Side-chain substitutions in a nanobody against an actinomycete acyl carrier protein

The surface covered by the nanobody was a largely helical patch of an acyl carrier protein from Actinomycetes. Leucine, methionine, proline and phenylalanine side chains made up its nonpolar part, accompanied by a serine, a threonine and several acidic residues. Every structure and every effect on binding described here was computed, and none was measured.

Target sequence: MEREEVVTALEKALTEVLDQPVHDLKGDTRLFEDLHLDSTTALETLMALEDTIGLEVDPEELDADDFETVDKFTDFVLKAKA

Starting nanobody: EVQLVESGGGLVQPGGSLRLSCVGSGRISRYNAMGWYRQAPGQEPEFLARIYTVGKIRYADSVKGRFTISRDLAKSTVYLQMDYLKPEDTAVYYCNAGLFLTKESAWGQGTQVTVSS

The predicted pose of the binder on its target:
């Protein structure tokens, strides 16, 4: 799976979870600070990705660093899908 | 502030079943996960199961297939159905409420489960 495909899936999930358009994410975009996620919307975003790209992740294997930026989250997703 | 109260513990024979309940009160809605741990004398606490408000469930490998976590959102209650109980399941069982990606959590006082013939 390519990085651009992960970012596109993330934009779609965030659009759904935040109920507003999310597009043109940059790798250094901060998920909590810039997009204003919280613990619950982060959890919802993960579940939306499970539905769209078949991401199967134990929430216990994630930490706050994995959700720091789009790049960090993309790295985690690519590793989990490998 | 939140309070968690476990109930349903007791003495049961090997192979038997038991259902634990955990009732949350107070500011329970601030948390997005509830779950169960257990601790036997002289051992570290062991994670058993967790259910998130979005419906996702996780089990420890040691209890998968024997224990089932469920919830009643209207009653702010989470349950642990324990089947095919073994003597090694003997422990104090604790309810836990938590918040995904944080260290914030709350604990109940525990309920004793004893599996013995």
């Amino acid at each position: 799976m390519e990085r651009e495909e992960v970012v596109t899936a993330l934009e779609k999930a965030l659009t759904e979870v935040l109920d507003q358009p999310v597009h043109d994410l940059k790798g250094d975009t901060r998920l909590f600070e810039d997009l204003h996620l919280d613990s619950t919307t982060a959890l919802e975003t993960l579940m939306a990705l499970e539905d769209t790209i078949g991401l199967e992740v134990d929430p216990e294997e994630l930490d706050a660093d994995d959700f720091e930026t789009v790049d960090k989250f993309t790295d985690f997703v690519l590793k989990a899908k490998a | 502030e939140v309070q968690l109260v476990e109930s349903g513990g007791g003495l049961v024979q090997p192979g038997g079943s038991l259902r634990l309940s955990c009732v949350g009160s107070g500011r329970i809605s601030r948390y997005n996960a509830m779950g169960w741990y257990r601790q036997a004398p002289g051992q570290e606490p062991e994670f058993l199961a967790r259910i998130y408000t979005v419906g996702k469930i996780r089990y420890a490998d040691s209890v998968k297939g024997r224990f089932t976590i469920s919830r009643d959102l209207a009653k702010s209650t989470v349950y642990l159905q324990m089947d095919y109980l073994k003597p090694e399941d003997t422990a104090v069982y604790y309810c836990n409420a938590g918040l995904f990606l944080t260290k914030e959590s709350a604990w109940g006082q525990g309920t004793q489960v004893t599996v013995s013939s």

Numbering runs sequentially along each chain and follows no antibody scheme. Target residues are identified as such, and all others belong to the nanobody.

In the starting model, CDR1 met target S39 and T40 through N32. CDR2 lay across target L43, M47 and P59 and reached the acids E50, D58 and E60 there. CDR3 set F100 and L101 against nonpolar target residues including F32, L43, L62 and F67. Each variant was made from, and compared with, the parent sequence, meaning the best design up to that point.

A33S/L99I changed A33, which had no steady contact with the target, and L99, which rested on target S39. The pair was predicted to be beneficial and became the parent sequence. S33 likewise made no lasting contact, and I99 only grazed target S39, so the contacts did not explain the gain.

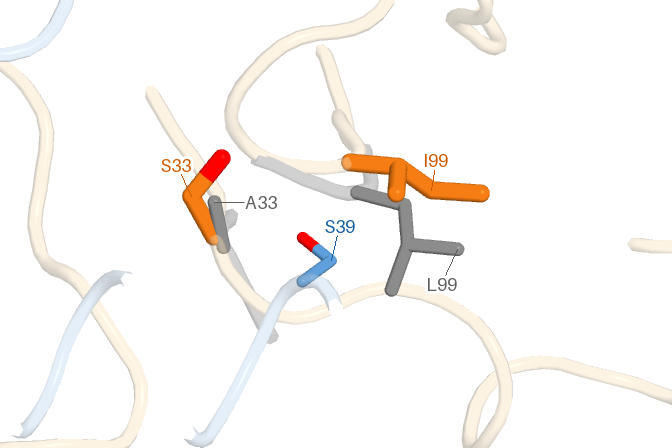
A33S and L99I with target S39, showing old side chains in gray, new ones in orange and target residues in blue. Dashes in these pictures mark polar contacts in a single prediction; the description keeps to bonds found in a majority of the models.

Y52H/F100L replaced two aromatic residues. Y52 had lain against target L43 and P59 and hydrogen-bonded to target E60. F100 had contacted target A42, L43, P59, L62 and F67, with a backbone hydrogen bond to target S39. The calculation strongly disfavored the variant and gave no reliable binding pose. Smaller side chains may have left too much nonpolar surface uncovered, though the two effects could not be separated.

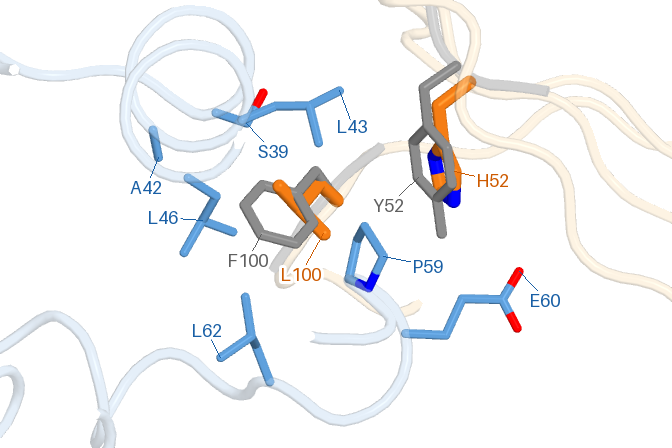
Y52H and F100L among target S39, A42, L43, P59, E60 and L62.

V54Y/I99L enlarged a valine that touched target L43, E44 and M47, and restored leucine where I99 had brushed target S39. It came out behind in the prediction. Y54 traded target L43 for T40, kept its other neighbors and hydrogen-bonded to target E44, while L99 settled back onto target S39. The cost could have come from either substitution, and the added hydrogen bond did not offset it.

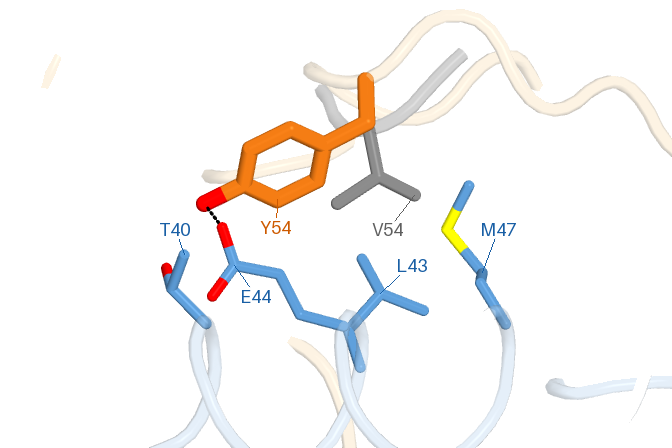
V54Y beside target T40, L43, E44 and M47.

V54A alone trimmed the same valine from its place against target L43, E44 and M47. The predicted effect was neutral, and the parent sequence was kept. Alanine retained only a glancing contact with target M47, suggesting that the valine's packing contributed little overall.

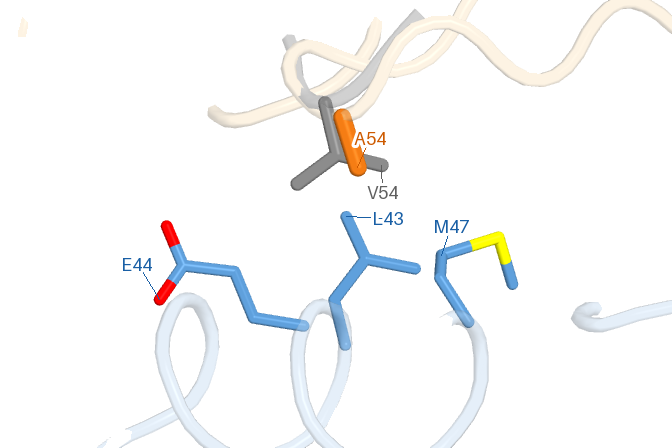
V54A beside target L43, E44 and M47.

N32R/F100L altered the asparagine that hydrogen-bonded to target S39 and T40, along with the phenylalanine seated among target L43, P59 and F67. This was computed to be highly unfavorable, and the nanobody could not be placed with confidence. Arginine may have been too long for those close polar contacts, but F100L, shared with an earlier poor variant, could also have been responsible.

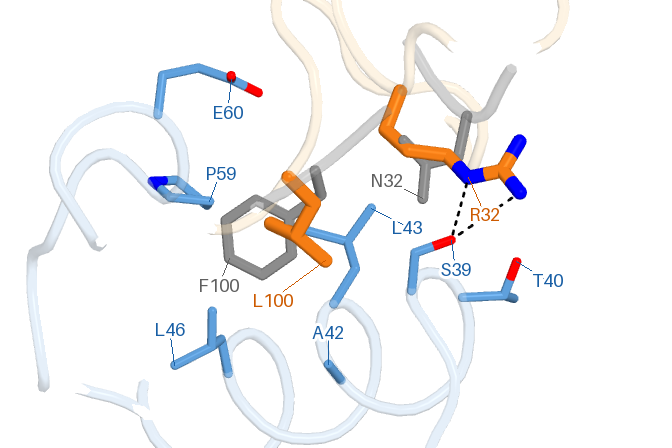
N32R and F100L near target S39, T40, A42, L43 and P59.

Y52N/K56F took the tyrosine away from target L43, P59 and E60 and replaced K56, which ran along target M47 and P59 and formed a salt bridge with target E50. The predicted effect was negative. N52 touched only target L43, which N32 now reached too, and F56 leaned on target D58 and P59. Lost aromatic packing at 52 and lost pairing with the acids were both plausible causes.

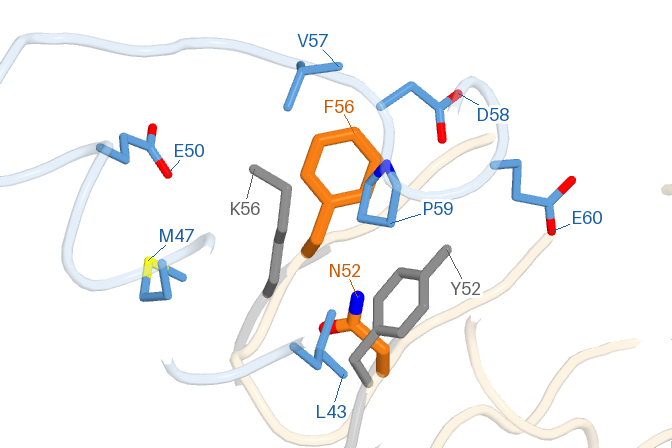
Y52N and K56F with target L43, M47, E50, D58, P59 and E60.

In R50S/V54I, the original arginine had formed a salt bridge with target E60, and the valine had met target L43, E44 and M47. The variant was predicted to be deleterious. I54 kept the valine's neighbors, whereas S50 had no steady partner. That pointed to the missing salt bridge, although R50S was not tested alone.

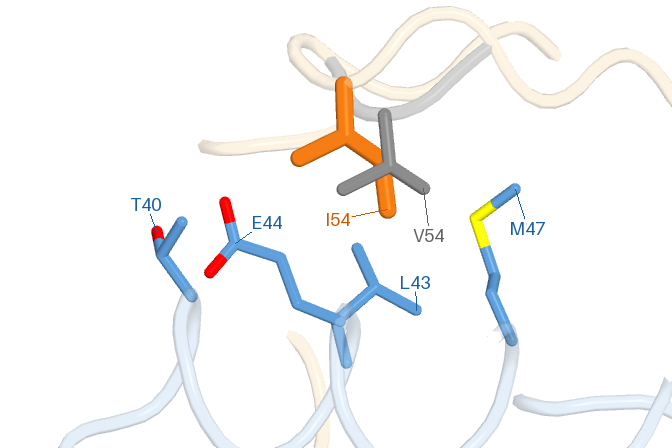
V54I next to target T40, L43, E44 and M47.

Y52P/L101F exchanged the tyrosine over target L43, P59 and E60, together with L101, which nestled against target F32, L62, D63 and F67. It fell far behind in the prediction, with no dependable pose. Proline removed the aromatic ring and may have distorted CDR2, while phenylalanine may have fitted the leucine's site poorly.

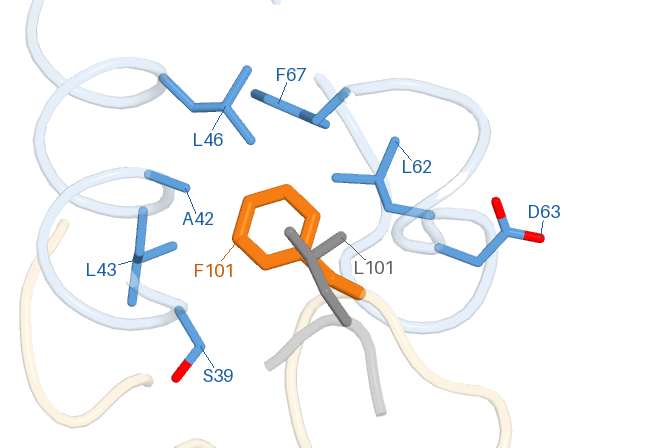
L101F with target L43, L46, L62, D63 and F67.

I99V/F100I changed adjacent CDR3 residues, one skimming target S39 and the other spanning target A42, L43, P59, L62 and F67. The predicted effect was strongly negative. V99 still skimmed target S39. I100 kept the backbone hydrogen bond but packed only against target S39 and L43, and N32 lost its bond to target T40. A short, branched side chain probably could not reach across the area that the ring had covered.

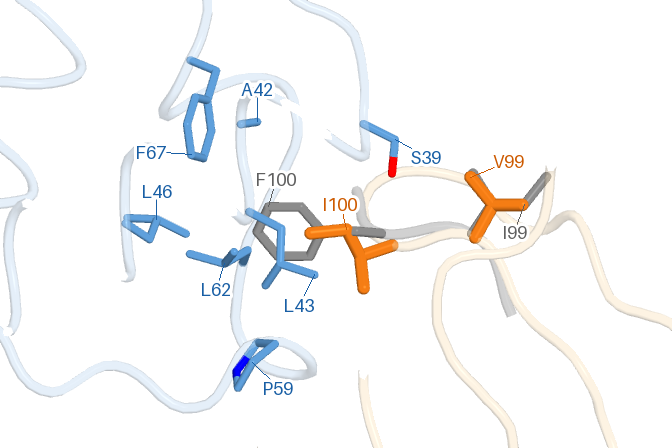
I99V and F100I facing target S39, A42, L43, P59, L62 and F67.

N32Q/F100M lengthened the amide bonded to target S39 and T40 and put a flexible chain in place of the ring on target L43, P59 and F67. It was predicted to be severely deleterious, and no trustworthy complex emerged. Preserving polar and nonpolar character was apparently not enough, with shape likely mattering at one or both positions.

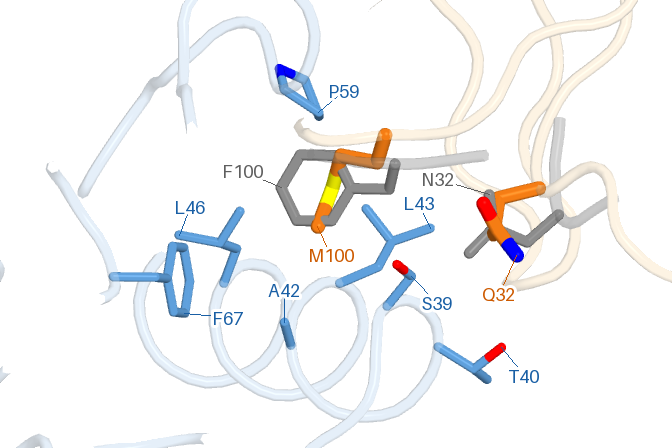
N32Q and F100M near target S39, T40, L43, P59 and F67.

Y52D/L101Y replaced the tyrosine contacting target L43, P59 and E60 and the leucine contacting target F32, L62, D63 and F67. The calculation heavily disfavored it and left the pose uncertain. Aspartate near target E60 would be expected to cause repulsion, and tyrosine at 101 may have been too bulky or too polar.

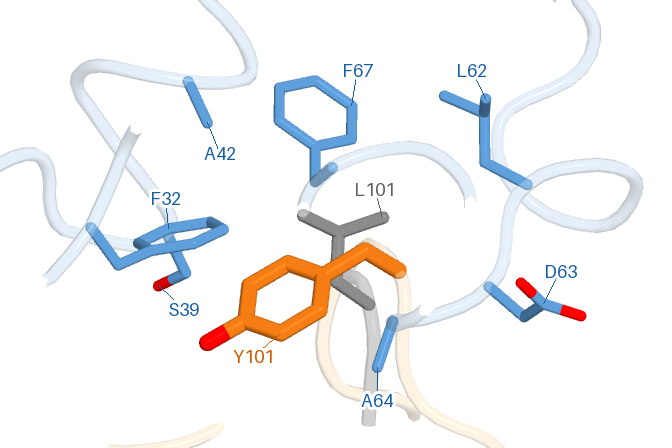
L101Y beside target F32, L62, D63, A64 and F67.

R58K swapped an arginine that lay on target D58 and P59 and formed a salt bridge with the aspartate. It came out level in the prediction and was not carried forward. Lysine gave up target P59 but kept the packing and salt bridge with target D58, while K56 gained a hydrogen bond to the backbone of target V57. The two cations seemed interchangeable here.

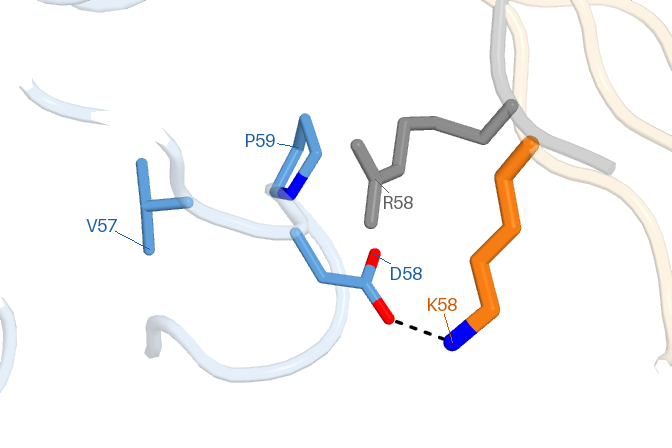
R58K with target V57, D58 and P59.

N32H/E104P changed the hydrogen-bonding partner of target S39 and T40, plus a CDR3 glutamate with no steady target contact. The pair was computed to be very unfavorable and yielded no convincing pose. Histidine may have failed to reproduce the asparagine's bonds, or proline may have bent the loop carrying F100 and L101.

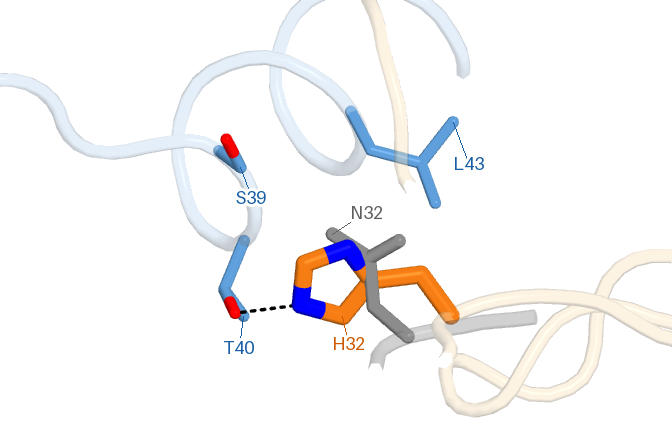
N32H next to target S39, T40 and L43.

F100Y/L101M added a hydroxyl to the ring on target A42, L43, P59, L62 and F67, and replaced the leucine on target F32, L62, D63 and F67. The variant was disfavored by the calculation. Y100 kept its backbone bond to target S39, touched target L46 and hydrogen-bonded to the backbone of target P59, but left target A42, L62 and F67. M101 exchanged target L62 for A64, and N32 picked up target L43. The new polar bond perhaps did not repay the lost nonpolar packing.

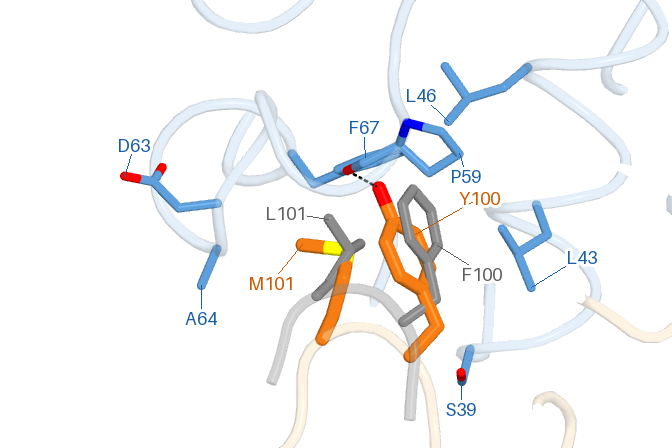
F100Y and L101M among target S39, L43, L46, P59, A64 and F67.

Y52W changed only the tyrosine that covered target L43 and P59 and hydrogen-bonded to target E60. This substitution was computed to be favorable and entered the parent sequence. Tryptophan kept the nonpolar contacts and packed against target E60 in place of the hydrogen bond. N32 also reached target L43, and K56 bonded to the backbone of target V57. A broad aromatic face thus appeared to be worth more here than the hydroxyl.

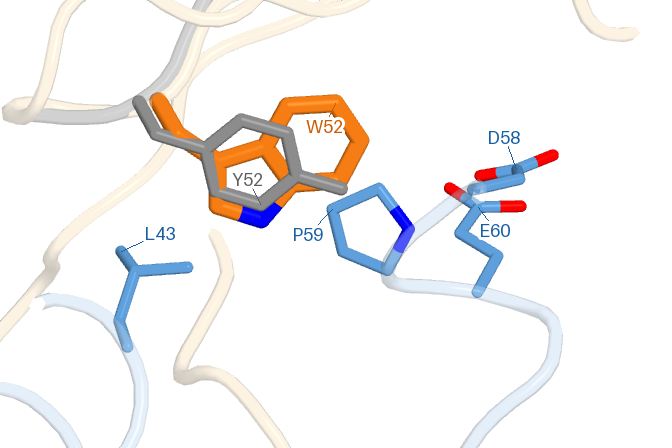
Y52W over target L43, D58, P59 and E60.

T53V/R58S altered a threonine in faint contact with target L43 and the arginine paired with target D58. It came out ahead in the prediction, and both substitutions were carried forward. V53 lightly touched target T40 and L43, and S58 hydrogen-bonded to target D58. Framework residue F47 now met target E60, and F100 regained a contact with target L62. The interface may have settled more closely, but neither substitution could be credited alone.

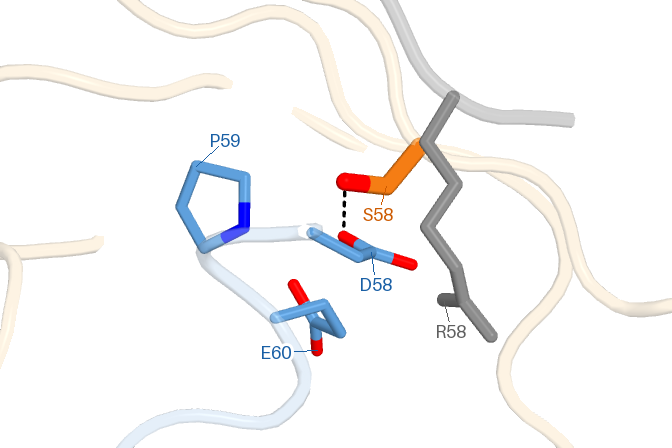
R58S beside target D58, P59 and E60.

R50H/K56Y replaced the arginine paired with target E60 and the lysine that crossed target M47 and P59 to pair with target E50. The prediction put it far behind the parent sequence. H50 packed against target E60 and hydrogen-bonded to it, and Y56 rested on target M47, D58 and P59. Neither formed a salt bridge, suggesting that uncharged contacts were a poor replacement beside these acids.

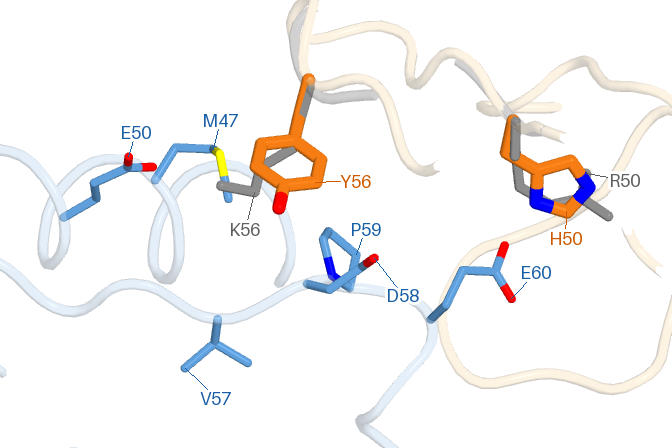
R50H and K56Y with target M47, E50, D58, P59 and E60.

K56Y/L101W changed that same lysine and the leucine, which by then touched target F32, L62, D63, A64 and F67. The combination was predicted to be strongly deleterious. Y56 lay on target L46, M47 and P59 and hydrogen-bonded to the backbone of target L46 and M47, but the salt bridge was gone. W101 lost target L62 and D63, and V54 lost target E44. The missing charge, the oversized ring at 101 or both were the likely cause.

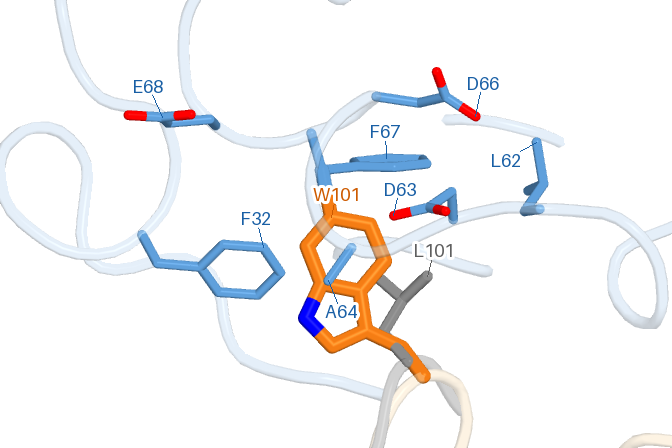
L101W against target F32, L62, D63, A64 and F67.

The best design overall carried A33S/Y52W/T53V/R58S/L99I. It came out far ahead of the starting nanobody in the prediction, with a confidently modelled interface.

Final sequence: EVQLVESGGGLVQPGGSLRLSCVGSGRISRYNSMGWYRQAPGQEPEFLARIWVVGKISYADSVKGRFTISRDLAKSTVYLQMDYLKPEDTAVYYCNAGIFLTKESAWGQGTQVTVSS

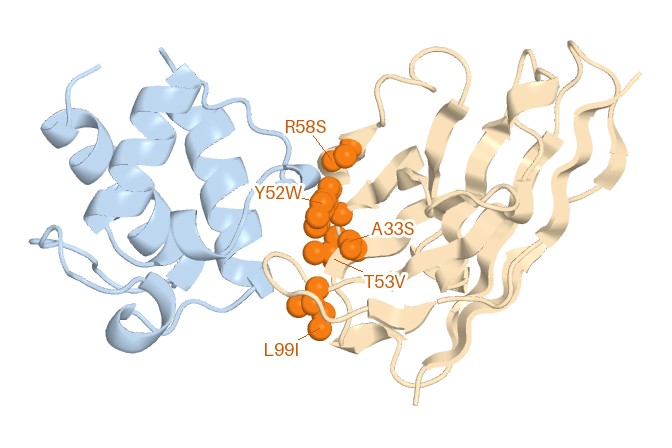
The whole final complex, with the target in pale blue, the nanobody in pale orange and side chains that differ from the start as orange spheres.

On this target, the predictions favored well-fitted nonpolar side chains flanked by positive charge. Position 52 did best with a large aromatic over target L43 and P59, and Y52W was the only gain traced to a single substitution. The preferred CDR3 kept phenylalanine at 100, spanning target A42, L43, L46, P59, L62 and F67, and leucine at 101, beside target F32, L62 and F67. Around them, the favored designs retained the short amide of N32 for target S39 and T40, R50 for target E60, and K56 for target E50. Positions 54 and 58 looked more tolerant, accepting alanine at 54, and lysine or, alongside T53V, serine at 58.

The predictions argued against shrinking residue 52, replacing N32 or F100, putting an aromatic at 101, or removing the charge at 50 or 56. Those changes were all made in pairs, so their individual costs remained uncertain. An added hydrogen bond was no assurance of a predicted gain when existing packing or a salt bridge was lost with it.